# Side-chain edits in a minibinder against a putative acetyltransferase

The target is a putative acetyltransferase from Alphaproteobacteria.

Target sequence: MDIAYIHKGLITGWRSACEQVAAEKAYLGLVSLPPFDPERALPNRMIARNWPMYCALDEGRVVGWVDIIPNEVPECAHRGTLGMGLLASHRGRGLGSRLLEAALGHAPESGLTKVELAVYTSNVSAISLFLKFGFTEAGMWRDYRRLDGVTYDALLMERFLV

Starting binder sequence: SKYTEEEIAELDDLAWDFVDEALDQGNNPLDPEEGDYLSGELYVTVEEIGDRIFAKILQFNLGSIPEPKTYLVDVTDYIRERQ

Predicted starting complex, target first:
């Protein structure tokens, strides 16, 4: 299984992986995604700007991703927000660590000095992974999401790159 | 709405064109004198407010938890110039 920087040939597979993880209703903020147009999709801007975006591949199939998106406000663009996911079949195999290593290693080239993320407190595996990679807790929004009778708290984490 | 579903689809495409043209030129569609405010995944539709037509720009991150950000920009004159 390989870790690869995003390219146009991976965009549809990346979108499919995002949709599958979102549909689990457990890890991402969105549970259903807006309509897809590969020519307008986020990866095109990530490639053009050389921002951190990597896919985990199993025999060419996208099974996970990571992206770090610099804040859109110029005075905040030193901060990037991390998003990531793995297909259920590919969790617990060290791919999350390999994705994070690639993205965090790339981030300084994008002018980032700080990486931020939010993760549901129920996602214990992801929290452990982020702690391992030097993220620390910055705060919590309790009662952040209510879905199917379940309440979710969002843990805010950050890592300084310098 | 005073527009049919087909007319709304055409207006959605024109609102997308407005955003695409600004981004292709390195401009901020929300404020042409400011730098780039749009860095995430985008989805664009139209919203009618009174007699004006706004591009409703949803900015979000598929791998993230925080809720999407929504921006409105008046595209009435842009659309009328192209009809």
């Amino acid at each position: 299984m390989d870790i690869a920087y995003i390219h146009k040939g991976l965009i549809t597979g990346w979108r499919s992986a995002c949709e599958q993880v979102a549909a689990e209703k457990a890890y991402l903020g969105l549970v259903s995604l807006p309509p897809f147009d590969p020519e307008r999709a986020l990866p095109n801007r990530m490639i053009a700007r050389n921002w951190p975006m990597y896919c985990a591949l199993d025999e060419g199939r996208v099974v996970g991703w990571v992206d770090i998106i610099p804040n859109e406000v110029p005075e905040c663009a030193h901060r990037g927000t991390l998003g990531m996911g793995l297909l259920a079949s590919h969790r617990g195999r060290g791919l999350g660590s390999r994705l994070l290593e690639a993205a965090l290693g790339h981030a300084p080239e994008s002018g980032l000095t700080k990486v931020e993320l939010a993760v549901y407190t129920s996602n214990v595996s992801a929290i452990s992974l982020f702690l391992k990679f030097g993220f620390t807790e910055a705060g919590m929004w309790r009662d952040y999401r209510r879905l199917d009778g379940v309440t979710y708290d969002a843990l805010l984490m950050e890592r300084f790159l310098v | 709405s005073k527009y049919t579903e087909e007319e709304i689809a055409e207006l959605d495409d024109l609102a997308w064109d407005f955003v695409d043209e600004a981004l292709d030129q390195g401009n901020n569609p929300l404020d042409p004198e400011e730098g780039d405010y749009l860095s995430g995944e985008l989805y664009v539709t139209v919203e009618e407010i009174g007699d004006r037509i706004f591009a409703k720009i949803l900015q979000f991150n598929l791998g993230s938890i925080p809720e999407p950000k929504t921006y409105l920009v008046d595209v009435t004159d842009y659309i009328r110039e192209r009809q």

All structures here are computed, and every binding outcome is predicted from them rather than measured.

## Trial 1: F60I

F60, on the binder's second strand, rests against target L30 and P34. The F60I mutant should bind about as well as the starting design, which remains the incumbent. Isoleucine keeps both contacts, although binder L62 loses touch with target C18. This nonpolar patch apparently does not require an aromatic ring.

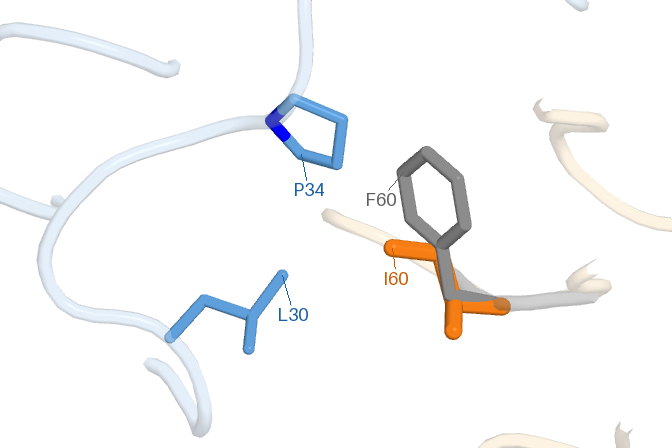
F60I beside target L30 and P34, with the old side chain gray, the new one orange and target residues blue. Dashes in these pictures mark polar contacts in a single prediction; the text counts only contacts that most of the models share.

## Trial 2: N61L

Binder loop residue N61 lies against target I69. N61L probably impairs binding severely. The variant has no reliably modelled pose. Since leucine is similar in size, asparagine's polarity or its tolerance of unusual backbone angles may be what the loop needs.

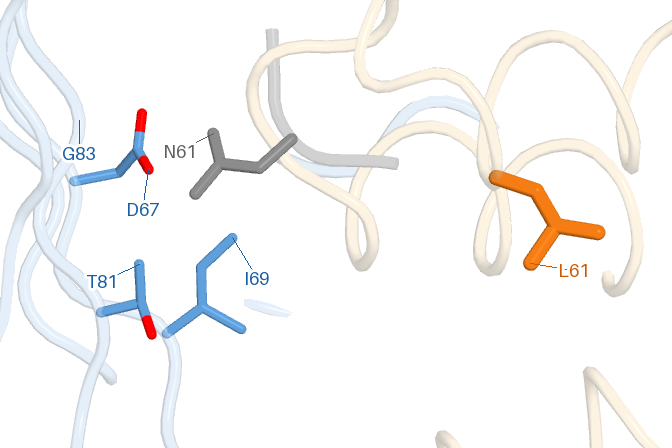
N61L laid onto the earlier design's pose, near target D67, I69, T81 and G83.

## Trial 3: W16Y and L42P

In the binder, W16 on the first helix meets target R40, and L42 on the first strand meets target R45. Introducing W16Y and L42P decreases predicted affinity. No dependable pose emerges. The smaller ring may cover R40 less well, or proline may disrupt the strand, but the effects cannot be separated.

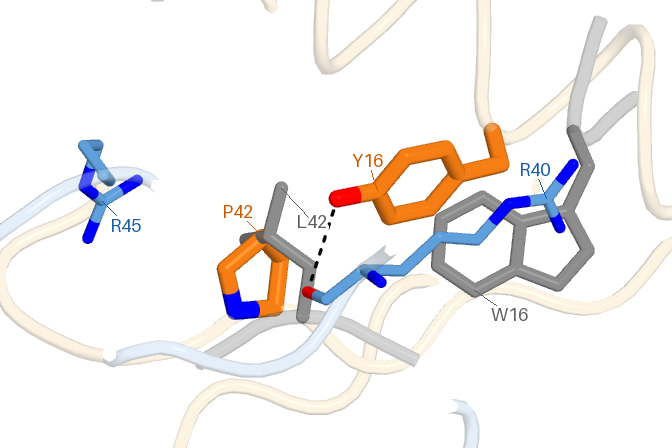
W16Y and L42P with target R40 and R45.

## Trial 4: Y37H and E41F

Binder loop residue Y37 touches target E72 and P74, while first-strand E41 lies against target L42 and hydrogen-bonds to its backbone. The Y37H, E41F mutant should bind far less avidly than the incumbent. Its placement is uncertain. Phenylalanine cannot make glutamate's hydrogen bond, a plausible cost, though the histidine may also contribute.

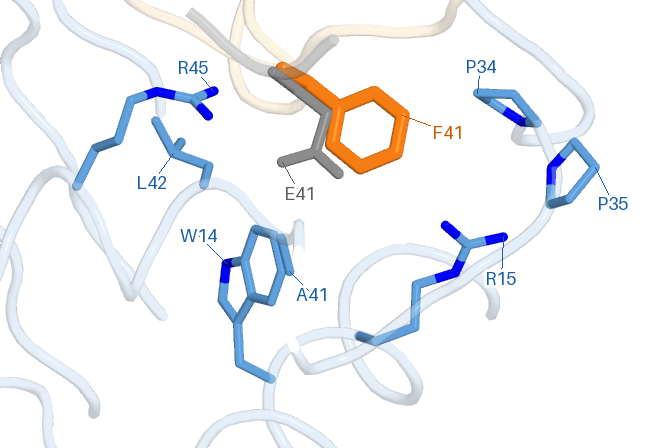
E41F among target W14, A41, L42 and R45.

## Trial 5: W16Q

This edit replaces only the binder's helical tryptophan, which contacts target R40. W16Q probably impairs binding. No trustworthy pose is available, but both replacements tried here fit the idea that a broad indole ring suits arginine's flat, charged end.

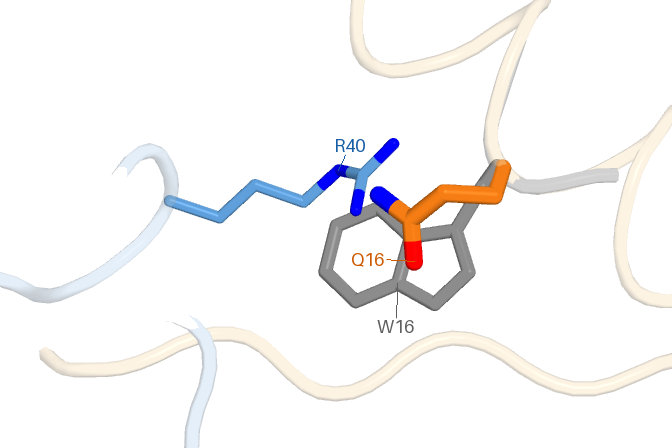
W16Q beside target R40.

## Trial 6: D20L and E67P

D20, on the binder's first helix, forms a salt bridge with target R40, and the backbone of loop residue E67 hydrogen-bonds to target Y144. Introducing D20L and E67P greatly increases predicted affinity, and both are carried forward in the new incumbent.

L20 now lies along target R40, which forms a salt bridge with binder D13 instead. P67 only grazes target Y144, but binder I65 gains contacts with target L28 and A154. Binder Q59 and Y71 lose their hydrogen bonds to target E72. The arginine may benefit from nonpolar cover while keeping a charged partner, and proline may stiffen the loop; neither edit can be credited alone.

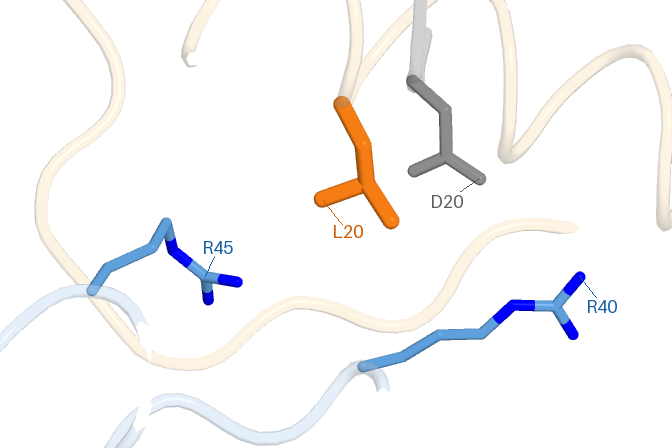
D20L with target R40 and R45.

## Trial 7: Y43L and I65Y

Binder Y43, on the first strand, covers target P34 and P35, while loop residue I65 nestles among target L28, G29, A118, V119, Y120, Y144 and A154. The Y43L, I65Y mutant should bind less avidly than the incumbent. Of those partners, L43 retains only P35, and Y65 only A118 and Y144. Binder L20 also parts from target R40, and binder S64 loses its backbone hydrogen bond to target G29. Tyrosine may be too bulky for the pocket, although losing the ring at position 43 could matter too.

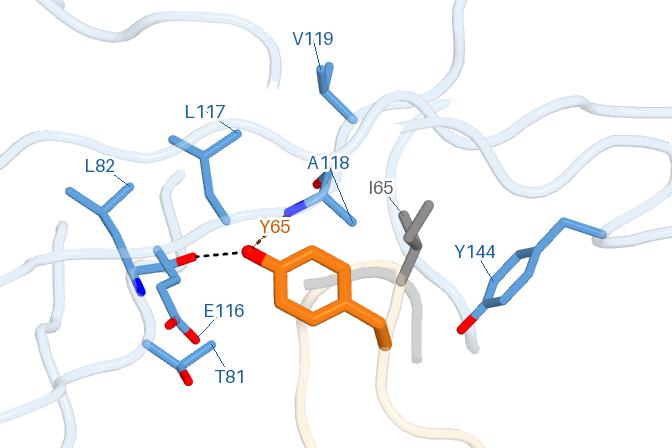
I65Y near target A118, V119 and Y144.

## Trial 8: G63I

Binder loop residue G63 shares a backbone hydrogen bond with target M84. G63I probably weakens binding greatly. Isoleucine touches target G83, and binder L23 and I65 gain backbone hydrogen bonds to target R49 and Y144, respectively. However, the bonds to target M84 and G29 disappear, as does I65's contact with target L28. A side chain here seems to prevent the two backbones from pairing as before.

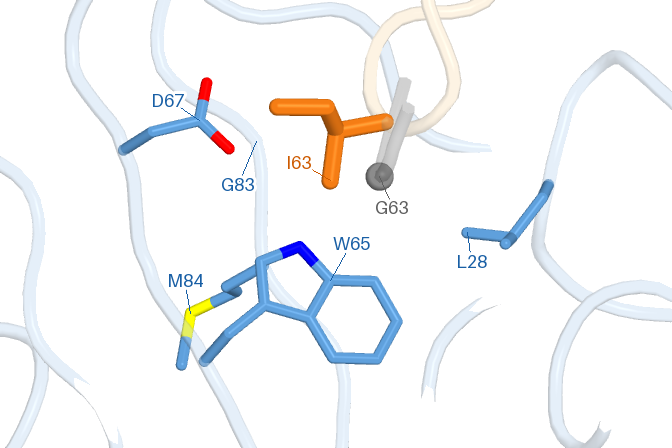
G63I among target L28, W65, D67, G83 and M84.

## Trial 9: L20R and E34K

The binder's helical L20 leans on target R40, whereas loop residue E34 has no consistent target partner. Introducing L20R and E34K sharply decreases predicted affinity. Neither new residue holds a stable contact. Repulsion between binder R20 and target R40 is a likely cause, though the charge reversal at position 34 may also be unfavorable against this arginine-rich site.

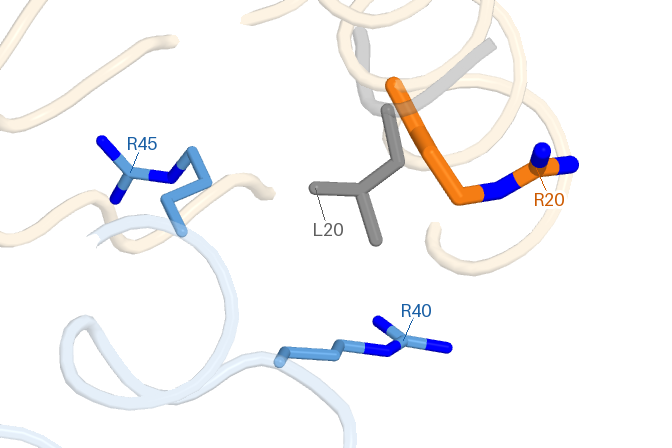
L20R with target R40 and R45.

## Trial 10: L23D and G63Y

L23, on the binder's first helix, brushes target R45 and R49, and G63 bonds to the backbone of target M84. The L23D, G63Y mutant should bind less avidly than the incumbent.

D23 forms a salt bridge with target R49. Y63 contacts target L28, D67 and G83 and hydrogen-bonds to W65 and D67. Further hydrogen bonds link binder S39 to target E72, and the backbone of binder L62 to target G29 and L30. Yet the original backbone bonds from binder positions 63 and 64 vanish, L62 leaves target W14, and I65 leaves target L28. As with G63I, new contacts apparently fail to compensate for a rearranged loop, although L23D's share is unknown.

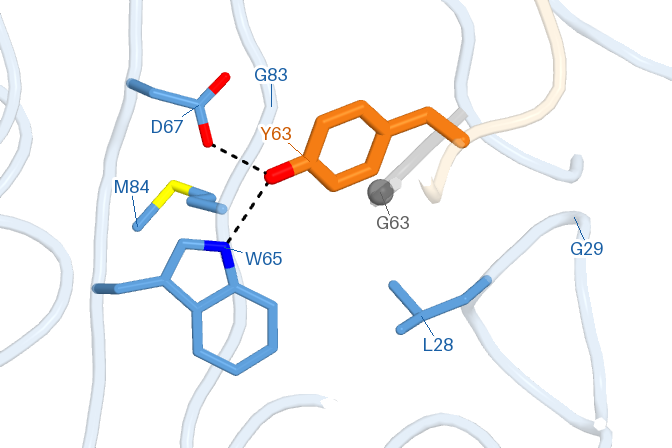
G63Y near target L28, W65, D67 and G83, with the old binder laid onto the new pose.

## Trial 11: G40L and P68F

Both positions lie in binder loops: the G40 backbone hydrogen-bonds to target R45, and P68 sits against target L30. Together, G40L and P68F probably impair binding severely. The complex cannot be modelled with confidence. Either edit could crowd the interface or alter a turn that depends on glycine or proline.

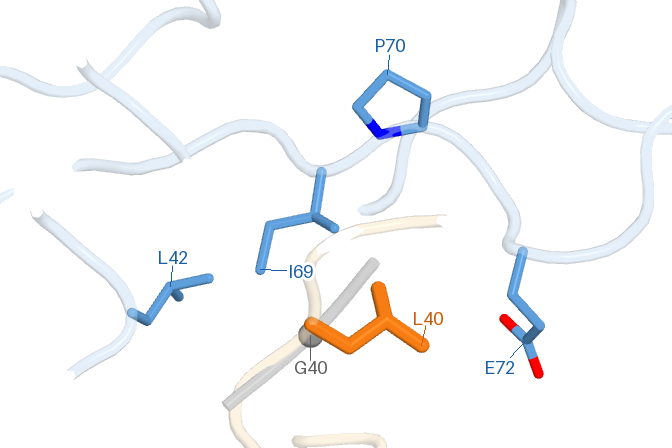
G40L laid onto the earlier design's pose, near target L42, I69, P70 and E72.

## Trial 12: Y43S

The ring of binder Y43 spans target P34 and P35. Introducing Y43S decreases predicted affinity. Serine retains only P34, suggesting that a small polar group cannot replace an aromatic face against proline rings.

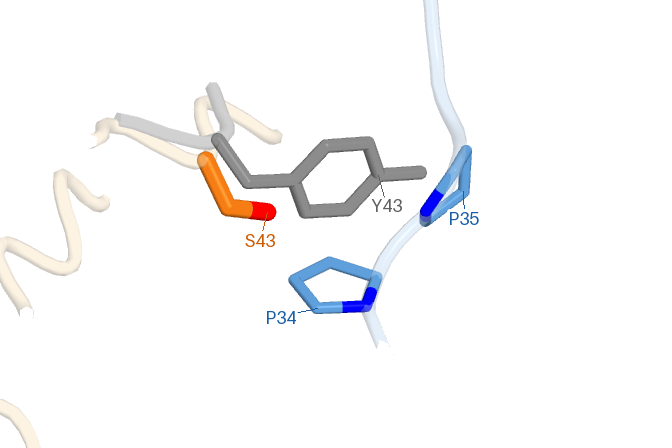
Y43S beside target P34 and P35.

## Trial 13: D36S and E41L

Binder loop residue D36 forms a salt bridge with target R49, while E41 touches target A41 and L42 and bonds to the latter's backbone. The D36S, E41L mutant should bind far less avidly than the incumbent. No convincing pose results. Each edit removes a carboxylate engaged with the target, so either or both may be responsible.

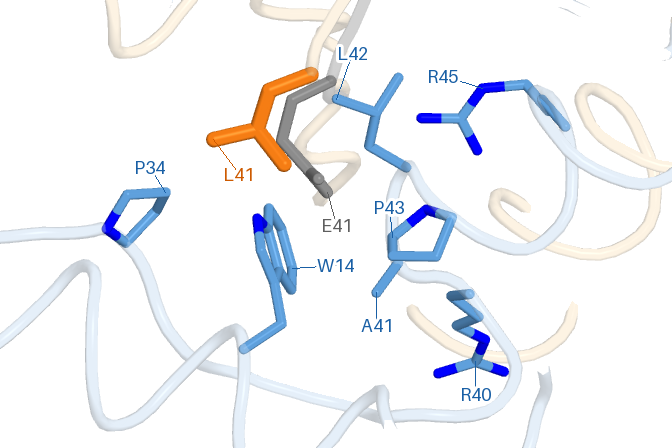
E41L among target R40, A41, L42 and R45.

## Trial 14: S39E

Binder loop residue S39 contacts target W51 and E72 and hydrogen-bonds to the backbone of target P70. S39E probably makes little difference to binding and is not retained. Glutamate keeps the packing but loses the hydrogen bond, which therefore seems dispensable.

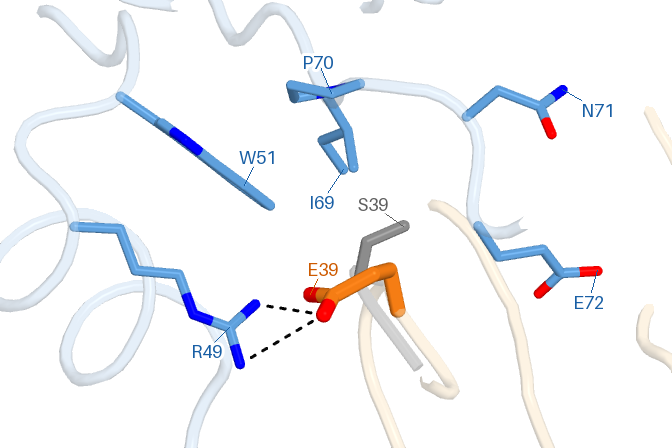
S39E near target W51, P70 and E72.

## Trial 15: E41D

This edit shortens the binder side chain that touches target A41 and L42 and bonds to the latter's backbone. Introducing E41D increases predicted affinity, and the variant becomes the incumbent. Aspartate preserves the bond and packing with target L42 but no longer touches A41, and binder Y43 loses target P34. A shorter carboxylate may hold the same bond with less flexibility to surrender, an option unavailable to phenylalanine or leucine.

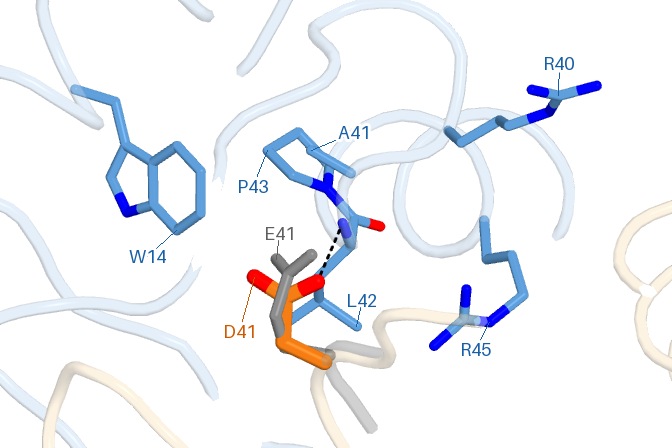
E41D among target R40, A41, L42 and R45.

## Trial 16: L58I

L58, on the binder's second strand, rests on target P34. The L58I mutant should bind much as the incumbent does, and the edit is not kept. Isoleucine only skims P34, while binder Y43 regains contact with it, perhaps offsetting the loss.

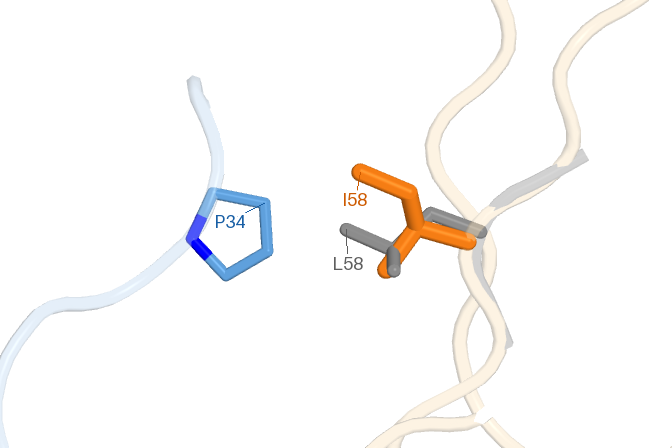
L58I beside target P34.

## The design carrying D20L, E41D and E67P

The best design comes from trial 15. Its interface is confidently modelled, and it is predicted to bind far better than the starting design.

Final binder sequence: SKYTEEEIAELDDLAWDFVLEALDQGNNPLDPEEGDYLSGDLYVTVEEIGDRIFAKILQFNLGSIPPPKTYLVDVTDYIRERQ

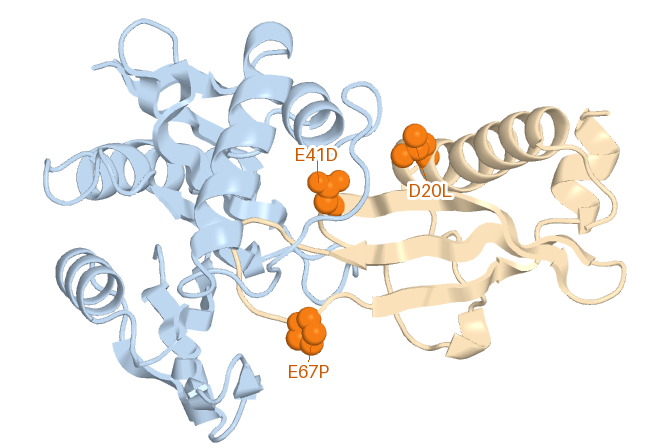
The final complex, with the target pale blue, the binder pale orange and the D20L, E41D and E67P side chains as orange spheres.

The predictions favor a closely fitted binder loop: asparagine at 61, leucine at 62 against target W14, C18 and L33, and isoleucine at 65 in the pocket around target V119 and Y144. Glycine at 63 appears to let positions 63 and 64 pair with the backbones of target M84 and G29. Prolines at 67 and 68 meet target Y144 and L30.

Around target R40, the favored binder offers tryptophan at 16, leucine at 20 and an acid at 13, although L20 and P67 are introduced only together. It also has glycine at 40, a short carboxylate at 41 for the backbone of target L42, and tyrosine at 43 against target P35. Binder positions 39, 58 and 60 tolerate the replacements tried. The predictions argue against bulk at 63, leucine at 61 and small polar replacements for the rings at 16 and 43. On the weaker evidence of paired edits, they also disfavor a large ring at 65, nonpolar residues at 41 and positive charge facing the target's arginines.